Designing an antibody against a chagasin domain protein

Target, proteinase inhibitor I42 chagasin domain-containing protein: MENIFTISIDDIKSLMNSDKKEFVVYKNQYKKLKISSTLSPKTTGVMIWKKSQYELMLNCSRQGGCGAKSLNLNFSLGDNFYLFDIKDFNIGSYKILYSVKDDEMIVFDLLVK

Starting antibody Fv, with heavy (HC) and light (LC) chains each numbered sequentially: VH: EVQLQESGPSLVKPSQTLSLTCSVTGDSVTSEAWSWIRKFPGNKLEYMGYINYKGGTYYHPSLKSRISITRDTSKNQHYLQLSSVTTEDTATYYCANLWKGYWGEGTLVTVSA VL: DIVLTQSPATLSVTPGDSVSLSCRASQSVDASLHWYQQKSHESPRLLIKYILFRRSGIPSRFSGSGSGTDFTLSINSVETEDFGMYFCQQGFKNPYTFGGGTKLEIK

Computed backbone of the complex, before any changes:
């Protein structure tokens, strides 16, 4: 049995007025990262950036553009979830961008320790 | 709401300088990068260059000898100058913030004797 | 310059059909691939940025996918308002470039 760290998008939406949009995952405690929602994954999308690359990308509009790299992480798509191997993450801070059905994007932090 | 409006002559003679103004409302010309893009007959789009928040510029290499992008922060405007025009420069010219997706209405400039 | 090749050049469909528009890059553009719509007599309209993120106000029938060099814009159940030109645009490396476009037209 694999230890799975689960992030529910539905729970994050209920906390949208909270100051806390950060999750901490320990590589020695979990093998998989699961991002789940009641929305169908085929109507949504997920993208993961190193935090430093995301911050570079945020400045692109006023600088005229930049060549920031997103992470190419392998994942499995299941019924209403995205599943990633924790081994594909280095220790560090990440931004996760989750596109929801109503043209709303949820951005939250993941700290991998 | 950010709005962009191009203005300038609709007819320019070969060998002259094409000069266009982009008026920005709803945002400061110094808070973003502002680009010029043109659409040739046949629906081909060409990115021409930008002026960024610090006044730095980028120009497409094929245009670098003929193009100038400048701004007037007191009027909240930026400008395109394209020297030594030929009939090949006939296009609809747009000012835009490409990253945020703000576009002006566009202005057709015809280069004809 | 990074060349973006869009196919097909023209896509003739009946409203209600689902379609896919292709954009291929001559070299990797990572995630910096964006999609625009341009209807007759209108300015380009940003639909999707960074492959898959719809801009606010864009209907959910539009979706994007792909990575690296191969990208797709999908339209589920085309509506009459969707006819027009579609362009991909790379923002990875200057000079930024656009694809040649796909014309979506009524059959």
């Amino acid at each position: 049995m694999e230890n799975i760290f689960t992030i529910s998008i539905d729970d994050i939406k209920s906390l949208m007025n909270s100051d806390k949009k950060e999750f901490v995952v320990y590589k020695n405690q979990y093998k998989k990262l699961k991002i789940s929602s009641t929305l169908s994954p085929k109507t949504t999308g997920v993208m993961i950036w190193k935090k430093s690359q995301y911050e570079l990308m945020l400045n692109c509009s006023r600088q005229g553009g930049c060549g920031a790299k997103s992470l190419n992480l392998n994942f499995s798509l299941g019924d209403n979830f995205y599943l990633f191997d924790i081994k594909d993450f280095n220790i560090g801070s990440y931004k996760i961008l989750y596109s929801v059905k109503d043209d709303e994007m949820i951005v939250f932090d993941l700290l991998v320790k | 709401e950010v709005q962009l409006q191009e203005s300038g002559p609709s007819l320019v003679k070969p060998s002259q300088t094409l000069s266009l103004t982009c008026s920005v409302t709803g945002d400061s010309v110094t808070s973003e990068a502002w680009s010029w893009i043109r659409k040739f007959p046949g629906n081909k789009l060409e990115y021409m260059g930008y002026i960024n928040y610090k006044g730095g510029t980028y120009y497409h290499p094929s245009l670098k000898s003929r193009i100038s992008i400048t701004r007037d922060t007191s009027k909240n405007q930026h400008y395109l100058q394209l020297s030594s025009v030929t009939t090949e420069d006939t296009a609809t010219y747009y000012c835009a913030n490409l990253w945020k997706g703000y576009w002006g209405e566009g202005t057709l400039v015809t280069v004809s004797a | 310059d990074i060349v973006l090749t869009q196919s097909p050049a023209t896509l003739s469909v009946t409203p209600g059909d689902s379609v896919s528009l292709s954009c291929r890059a001559s070299q990797s553009v990572d995630a910096s691939l964006h999609w625009y719509q341009q209807k007759s007599h209108e300015s380009p309209r940003l639909l999707i940025k960074y492959i898959l993120f719809r801009r606010s106000g864009i209907p959910s029938r539009f979706s994007g996918s792909g990575s690296g060099t191969d990208f797709t814009l999908s339209i589920n159940s085309v509506e009459t308002e969707d006819f027009g030109m579609y362009f991909c645009q790379q923002g990875f490396k200057n000079p930024y470039t656009f694809g040649g476009g796909t014309k979506l037209e009524i059959k």

All structures and outcomes here come from a model's prediction of the interface, not from measurement.

1. The first variant swaps LC Tyr50 to Glu and LC Ile51 to Met. The tyrosine rests against target Trp49 and Met57, while the isoleucine has no consistent partner. Predicted binding is weaker, so the starting design remains the current lead. Glu50 only grazes target Met47, and Met51 finds no stable contact. A carboxylate is probably a poor substitute for a ring on this hydrophobic patch.

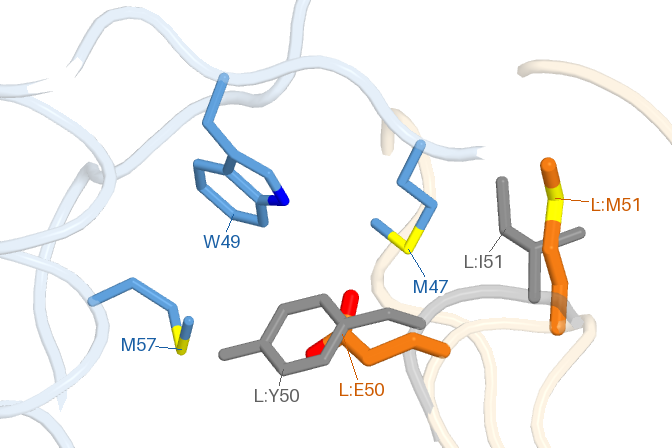
LC Tyr50 to Glu and Ile51 to Met, with old side chains gray, new ones orange, and target Met47, Trp49 and Met57 blue. Throughout, dashed lines are the polar contacts of just the one model drawn; the text follows the consensus of the predictions, so the two can differ.

2. Next come HC Ser31 to Asn and HC Tyr50 to Asn. The serine brushes target Arg62; the tyrosine lies against target Gln63 and Gly64 and hydrogen-bonds to the Gln63 backbone. The variant scores about level with the current lead and is not kept. Both asparagines make only glancing contacts, which suggests that this tyrosine contributes little.

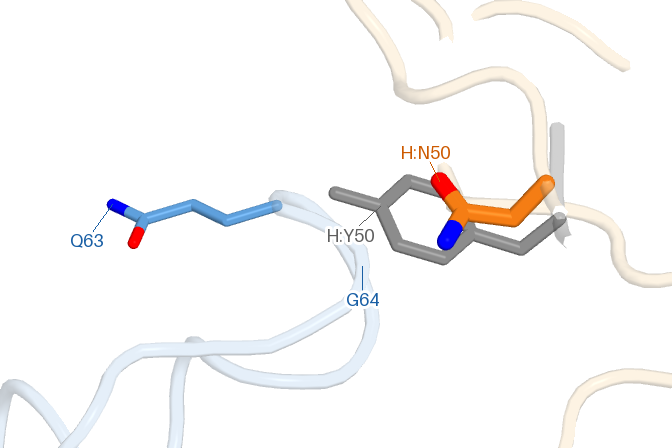
HC Tyr50 to Asn, beside target Gln63 and Gly64.

3. This variant pairs HC Tyr53 to Leu with LC Asp30 to Gly. The tyrosine contacts target Arg62 and Gln63, sharing a backbone hydrogen bond with Arg62. The aspartate touches target Lys69 and bonds to the Ser70 backbone. Predicted binding is far weaker. The model cannot place the antibody reliably, so there are no new contacts to interpret, and either swap could be responsible.

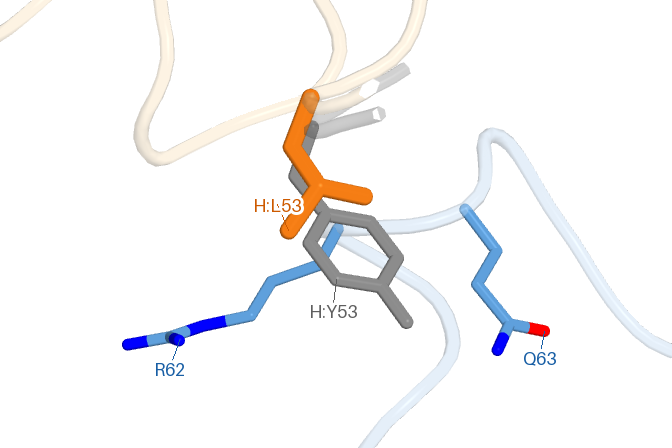
HC Tyr53 to Leu, with target Arg62 and Gln63.

4. HC Ser31 to Asn returns, now with HC Trp99 to Phe. The serine skims target Arg62, and the tryptophan sits against target Cys60 and Ser61. The prediction is essentially unchanged, and the current lead stays. Asn31 keeps the faint contact, while Phe99 retains both helix residues and adds target Gly64 and Gly65. The smaller ring appears to be tolerated.

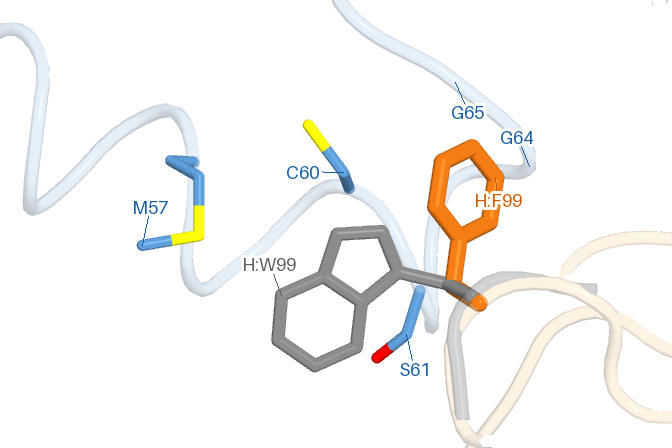
HC Trp99 to Phe, near target Cys60, Ser61, Gly64 and Gly65.

5. The swaps are HC Asn52 to Gln and LC Tyr50 to Val. The asparagine touches target Gln63, and the tyrosine covers target Trp49 and Met57. The variant scores below the current lead. Gln52 still meets Gln63, but Val50 reaches only target Met47. Losing the ring is the likelier cause, suggesting that hydrophobicity without reach is insufficient here.

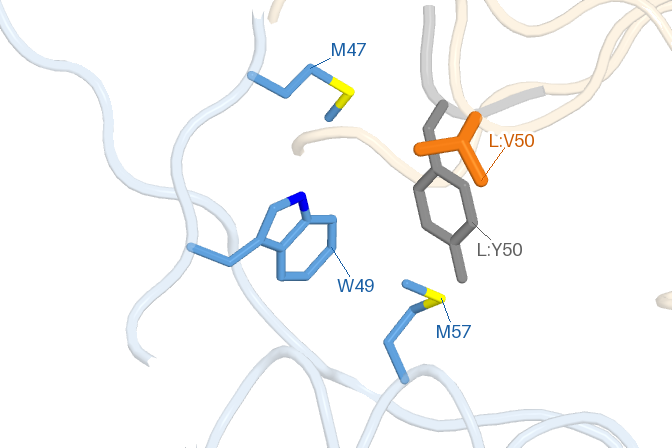
LC Tyr50 to Val, facing target Met47, Trp49 and Met57.

6. Here LC Arg54 to Tyr accompanies LC Tyr96 to Arg. Arg54 forms a salt bridge with target Asp103, and Tyr96 hydrogen-bonds to the target Gly64 backbone. By the model, this variant is less likely to bind. Arg96 preserves the bond, Tyr54 trades the salt bridge for contact with target Lys101, and HC Lys100 leaves target Ser61. Either the lost charge pair or the newly placed charge could explain the decline.

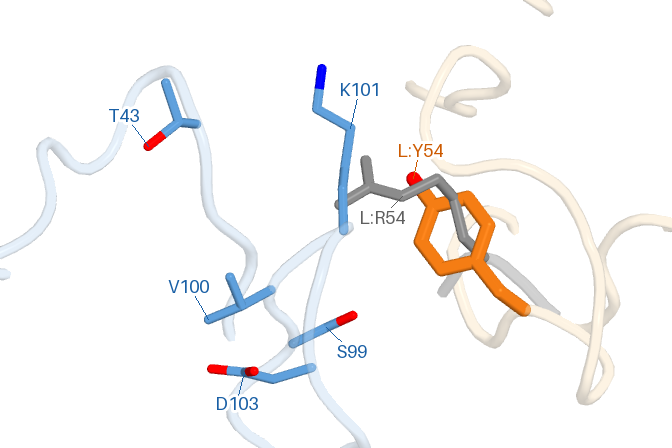
LC Arg54 to Tyr, near target Thr43, Lys101 and Asp103.

7. HC Trp99 to Phe is now combined with LC Asp30 to Leu. The tryptophan contacts target Cys60 and Ser61; the aspartate meets target Lys69 and bonds to the Ser70 backbone. The pair comes out behind in the prediction. Phe99 extends its contacts over target Gly64 to Cys66, while Leu30 keeps Lys69 but loses the hydrogen bond. Since Phe99 is tolerated in variant 4, that lost bond is the stronger suspect.

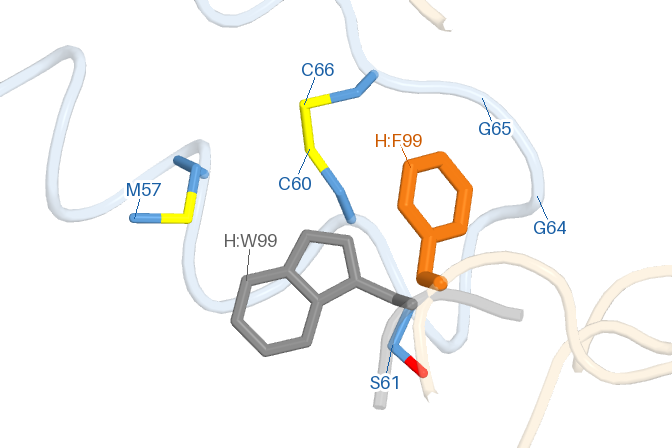
HC Trp99 to Phe, with target Cys60, Ser61 and Gly64 to Cys66.

8. This variant joins HC Trp99 to Phe with LC Tyr96 to Leu. The tryptophan leans on target Cys60 and Ser61, and the tyrosine bonds to the target Gly64 backbone. It scores above the current lead, and both swaps are carried forward. Phe99 again adds target Gly64 and Gly65, while Leu96 scarcely reaches Gly64. Two smaller side chains may accommodate this glycine-rich loop better, although the contacts alone do not explain the gain.

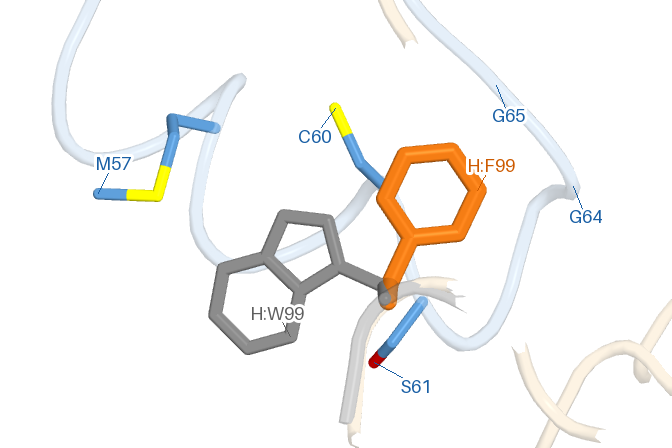
HC Trp99 to Phe, beside target Met57, Cys60, Ser61, Gly64 and Gly65.

9. The next swaps are HC Tyr50 to Trp and LC Tyr50 to Glu. In the current lead, the HC tyrosine touches target Gly64, and the LC tyrosine target Trp49 and Met57. Predicted binding weakens. HC Trp50 gains a hydrogen bond to the Gly64 backbone, but LC Glu50 merely skims the hydrophobic patch. As in variants 1 and 5, removing the LC ring is the probable cost.

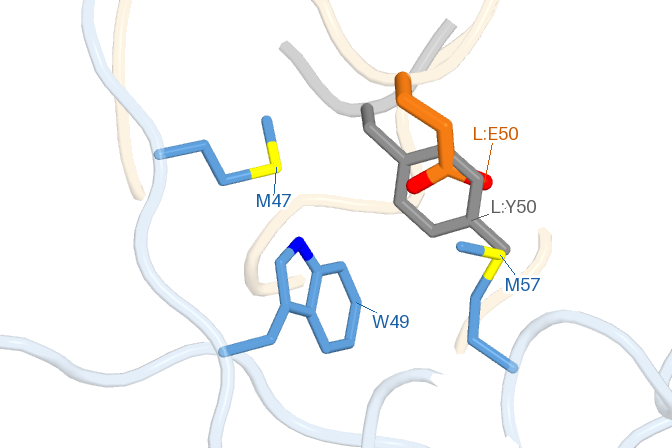
LC Tyr50 to Glu, opposite target Met47, Trp49 and Met57.

10. HC Phe99 to Trp is tried with LC Phe53 to Leu. Phe99 contacts target Cys60, Ser61, Gly64 and Gly65, while Phe53 spans target Met47, Leu97, Ser99 and Met105. The variant falls behind in the prediction. Trp99 keeps the same partners, but Leu53 retains only Leu97, so reduced coverage of the target's strands may be responsible. LC Asp30 also loses a bond to target Ser70, and LC Ala31 leaves Met47.

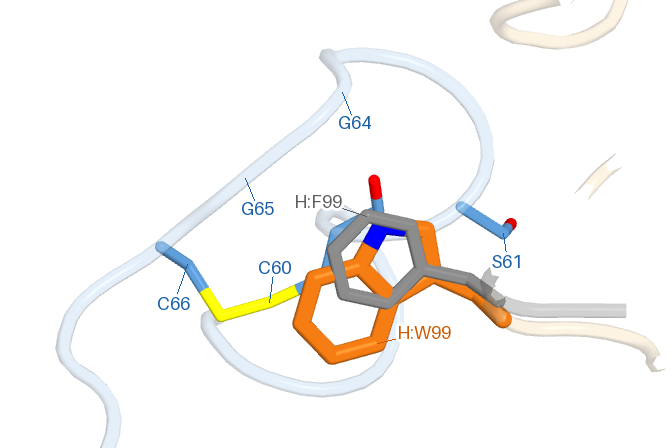
HC Phe99 to Trp, near target Cys60, Ser61, Gly64 and Gly65.

11. Now the swaps are LC Asp30 to Asn and LC Ile51 to Tyr. The aspartate touches target Lys69 and bonds to both the backbone and side chain of Ser70; the isoleucine has no lasting contact. Predicted binding is stronger, and this becomes the current lead. Asn30 preserves the aspartate's interactions, Tyr51 reaches target Met47, and LC Leu52 gains target Val46. Broader hydrophobic contact plausibly helps, though its effect cannot be separated from removing the charge.

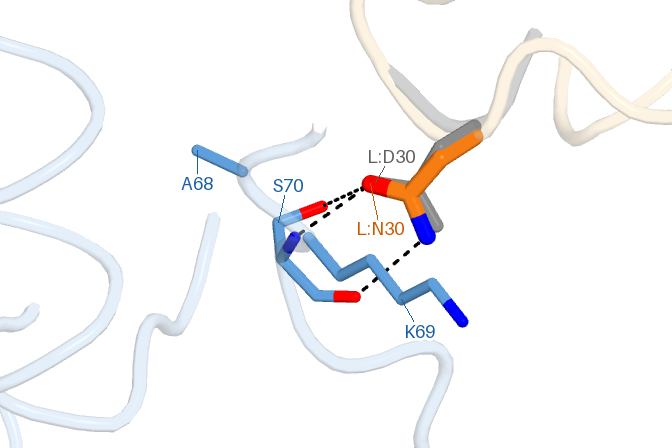
LC Asp30 to Asn, beside target Ala68, Lys69 and Ser70.

12. This variant combines LC Leu52 to Val with LC Phe53 to Leu. Leu52 lies along target Gly45, Val46 and Met47, and Phe53 covers target Met47, Leu97, Ser99 and Met105. It scores below the current lead. Val52 loses Val46, Leu53 loses Leu97 and Ser99, and LC Ala31 and Tyr51 both leave Met47. A new bond from LC Arg54 to the target Thr43 backbone apparently cannot offset the thinner packing.

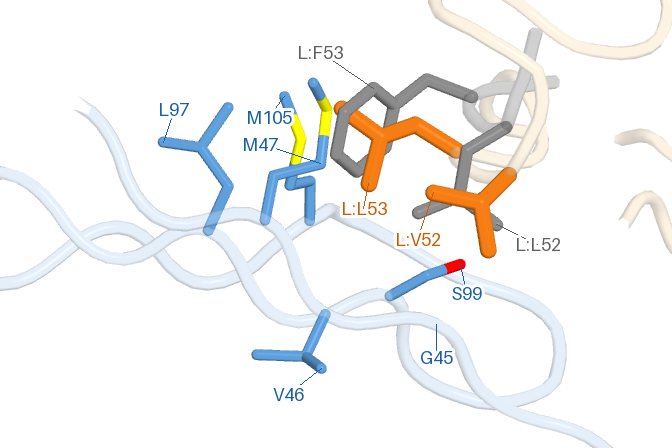
LC Leu52 to Val and Phe53 to Leu, with target Gly45 to Met47, Leu97, Ser99 and Met105.

13. LC Ala31 to Asp comes with LC Phe92 to Tyr. The alanine touches target Met47, and the phenylalanine rests on target Gly67 and Lys69. The model finds this variant far less likely to bind. Asp31 keeps Met47 and bonds to target Ser70, but Tyr92 loses Gly67, and LC Leu52 loses target Val46 and Met47. A charge beside methionine or the added hydroxyl may disturb the fit.

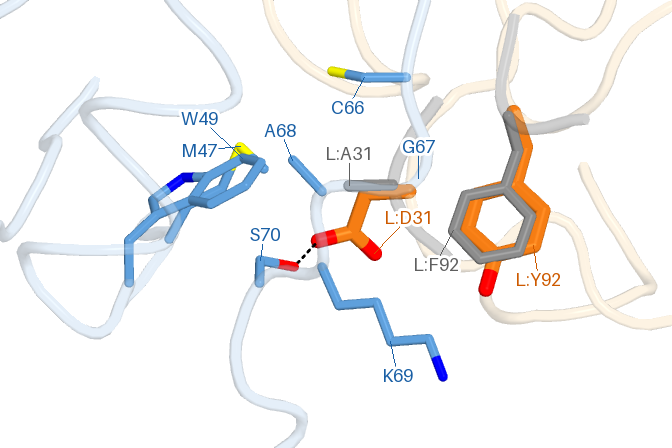
LC Ala31 to Asp and Phe92 to Tyr, near target Met47, Gly67, Lys69 and Ser70.

14. Next are HC Glu32 to Phe and HC Phe99 to Leu. The glutamate hydrogen-bonds to target Ser61 and the Arg62 backbone, while Phe99 spans target Cys60, Ser61, Gly64 and Gly65. Predicted binding is weaker. Phe32 touches Ser61 without either bond, and Leu99 no longer reaches the glycines. Both losses could contribute.

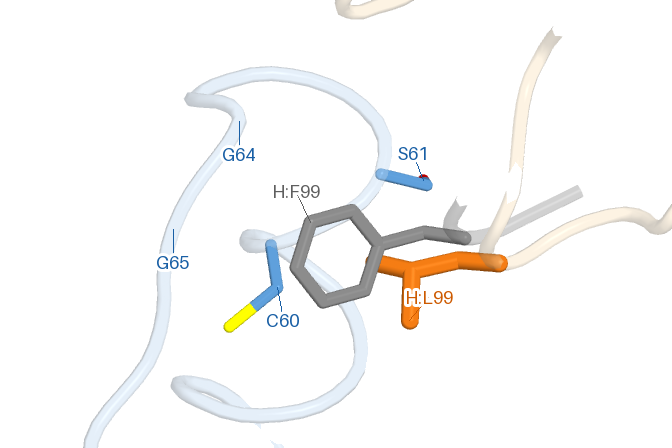
HC Phe99 to Leu, facing target Cys60, Ser61, Gly64 and Gly65.

15. HC Phe99 to Leu is now paired with LC Phe92 to Tyr. Phe99 bridges the target's helix end and glycine-rich loop, and Phe92 meets target Gly67 and Lys69. The variant comes out far behind in the prediction. Leu99 holds only target Ser61, while Tyr92 keeps its partners and adds backbone hydrogen bonds with target Cys66 and Gly67. Both Tyr92 variants fall sharply, casting suspicion on the hydroxyl, although its contacts here do not show why.

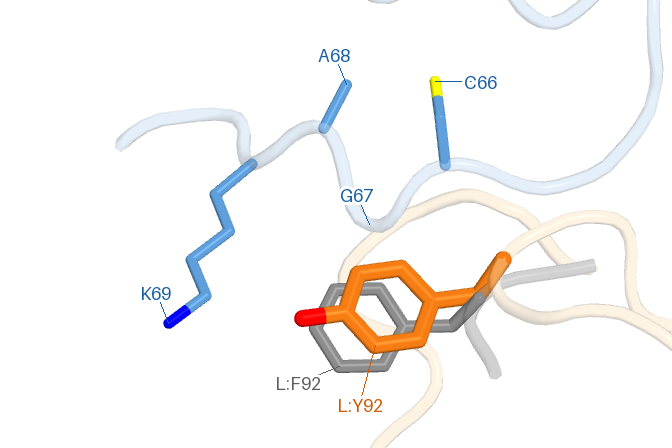
LC Phe92 to Tyr, beside target Cys66 to Lys69.

16. The swaps here are HC Lys100 to Tyr and LC Phe53 to Lys. Lys100 touches target Ser61, and Phe53 covers target Met47, Leu97, Ser99 and Met105. The result scores below the current lead. Tyr100 keeps Ser61, but Lys53 retains only Met105. Among other shifts, HC Phe99 trades the target glycines for Met57. A flexible, charged side chain probably suits the largely nonpolar strand surface poorly.

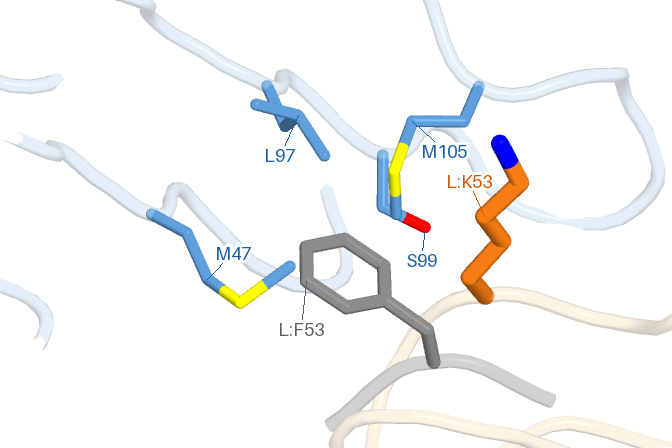
LC Phe53 to Lys, with target Met47, Leu97, Ser99 and Met105.

17. This variant swaps LC Ala31 to Ser and LC Phe53 to Trp. Both old residues touch target Met47, and the phenylalanine also meets Leu97, Ser99 and Met105. It comes out ahead in the prediction, and both swaps are kept. Ser31 bonds to target Ser70 and Trp53 spans Leu97 and Met105, with neither retaining Met47. LC Arg54 gains a bond to the target Asp103 backbone, and LC framework Ser60 reaches target Asp102. The larger ring, the new polar contacts or both may account for the gain.

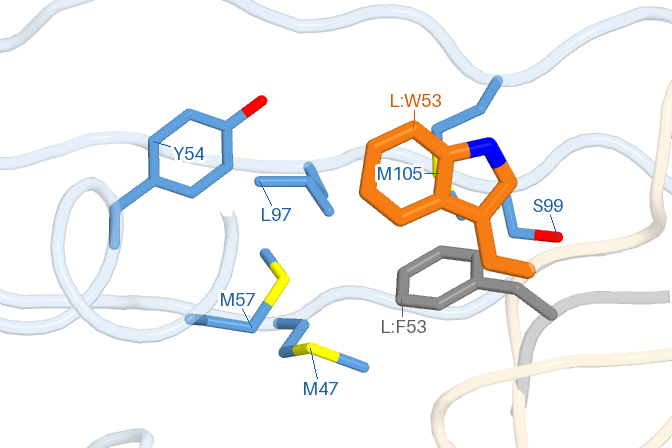
LC Phe53 to Trp, near target Met47, Leu97, Ser99 and Met105.

The best design overall is variant 17, with predicted binding far stronger than at the start and a confidently modelled interface. It carries HC Trp99 to Phe, plus LC Asp30 to Asn, Ala31 to Ser, Ile51 to Tyr, Phe53 to Trp and Tyr96 to Leu.

Final sequence: VH: EVQLQESGPSLVKPSQTLSLTCSVTGDSVTSEAWSWIRKFPGNKLEYMGYINYKGGTYYHPSLKSRISITRDTSKNQHYLQLSSVTTEDTATYYCANLFKGYWGEGTLVTVSA VL: DIVLTQSPATLSVTPGDSVSLSCRASQSVNSSLHWYQQKSHESPRLLIKYYLWRRSGIPSRFSGSGSGTDFTLSINSVETEDFGMYFCQQGFKNPLTFGGGTKLEIK

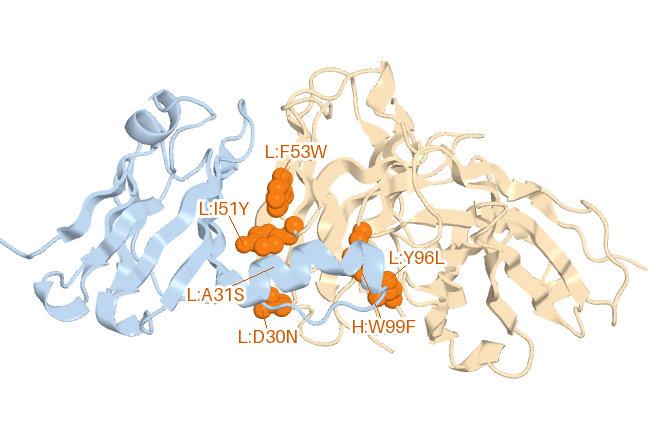
The final complex, with the target pale blue, the antibody pale orange and side chains that differ from the start as orange spheres.

The predictions favor broad hydrophobic coverage of the target's strands. That means an aromatic ring at LC 50 against target Met47, Trp49 and the nearby helix residue Met57, and Phe or Trp at LC 53 spanning target Leu97 and Met105. LC Tyr51 and Leu52 fill in around Met47.

At the target's helix end and following loop, they favor an aromatic residue at HC 99 and Phe at LC 92. Hydrogen bonds surround these rings: HC Glu32, Ala33, Asn52 and Tyr53 engage target Ser61 to Gln63, and small, neutral, polar residues at LC 30 and 31 engage target Ser70. LC Arg54 meets the target's acidic loop around Asp103, while HC 50 and LC 96 appear able to do without their rings.

Because every swap is tested with a partner, these single-position preferences remain inferences. With that caution, the predictions argue against smaller or charged residues at LC 50 and 53, Gly or Leu at LC 30, Asp at LC 31, Tyr at LC 92 and Leu at HC 99.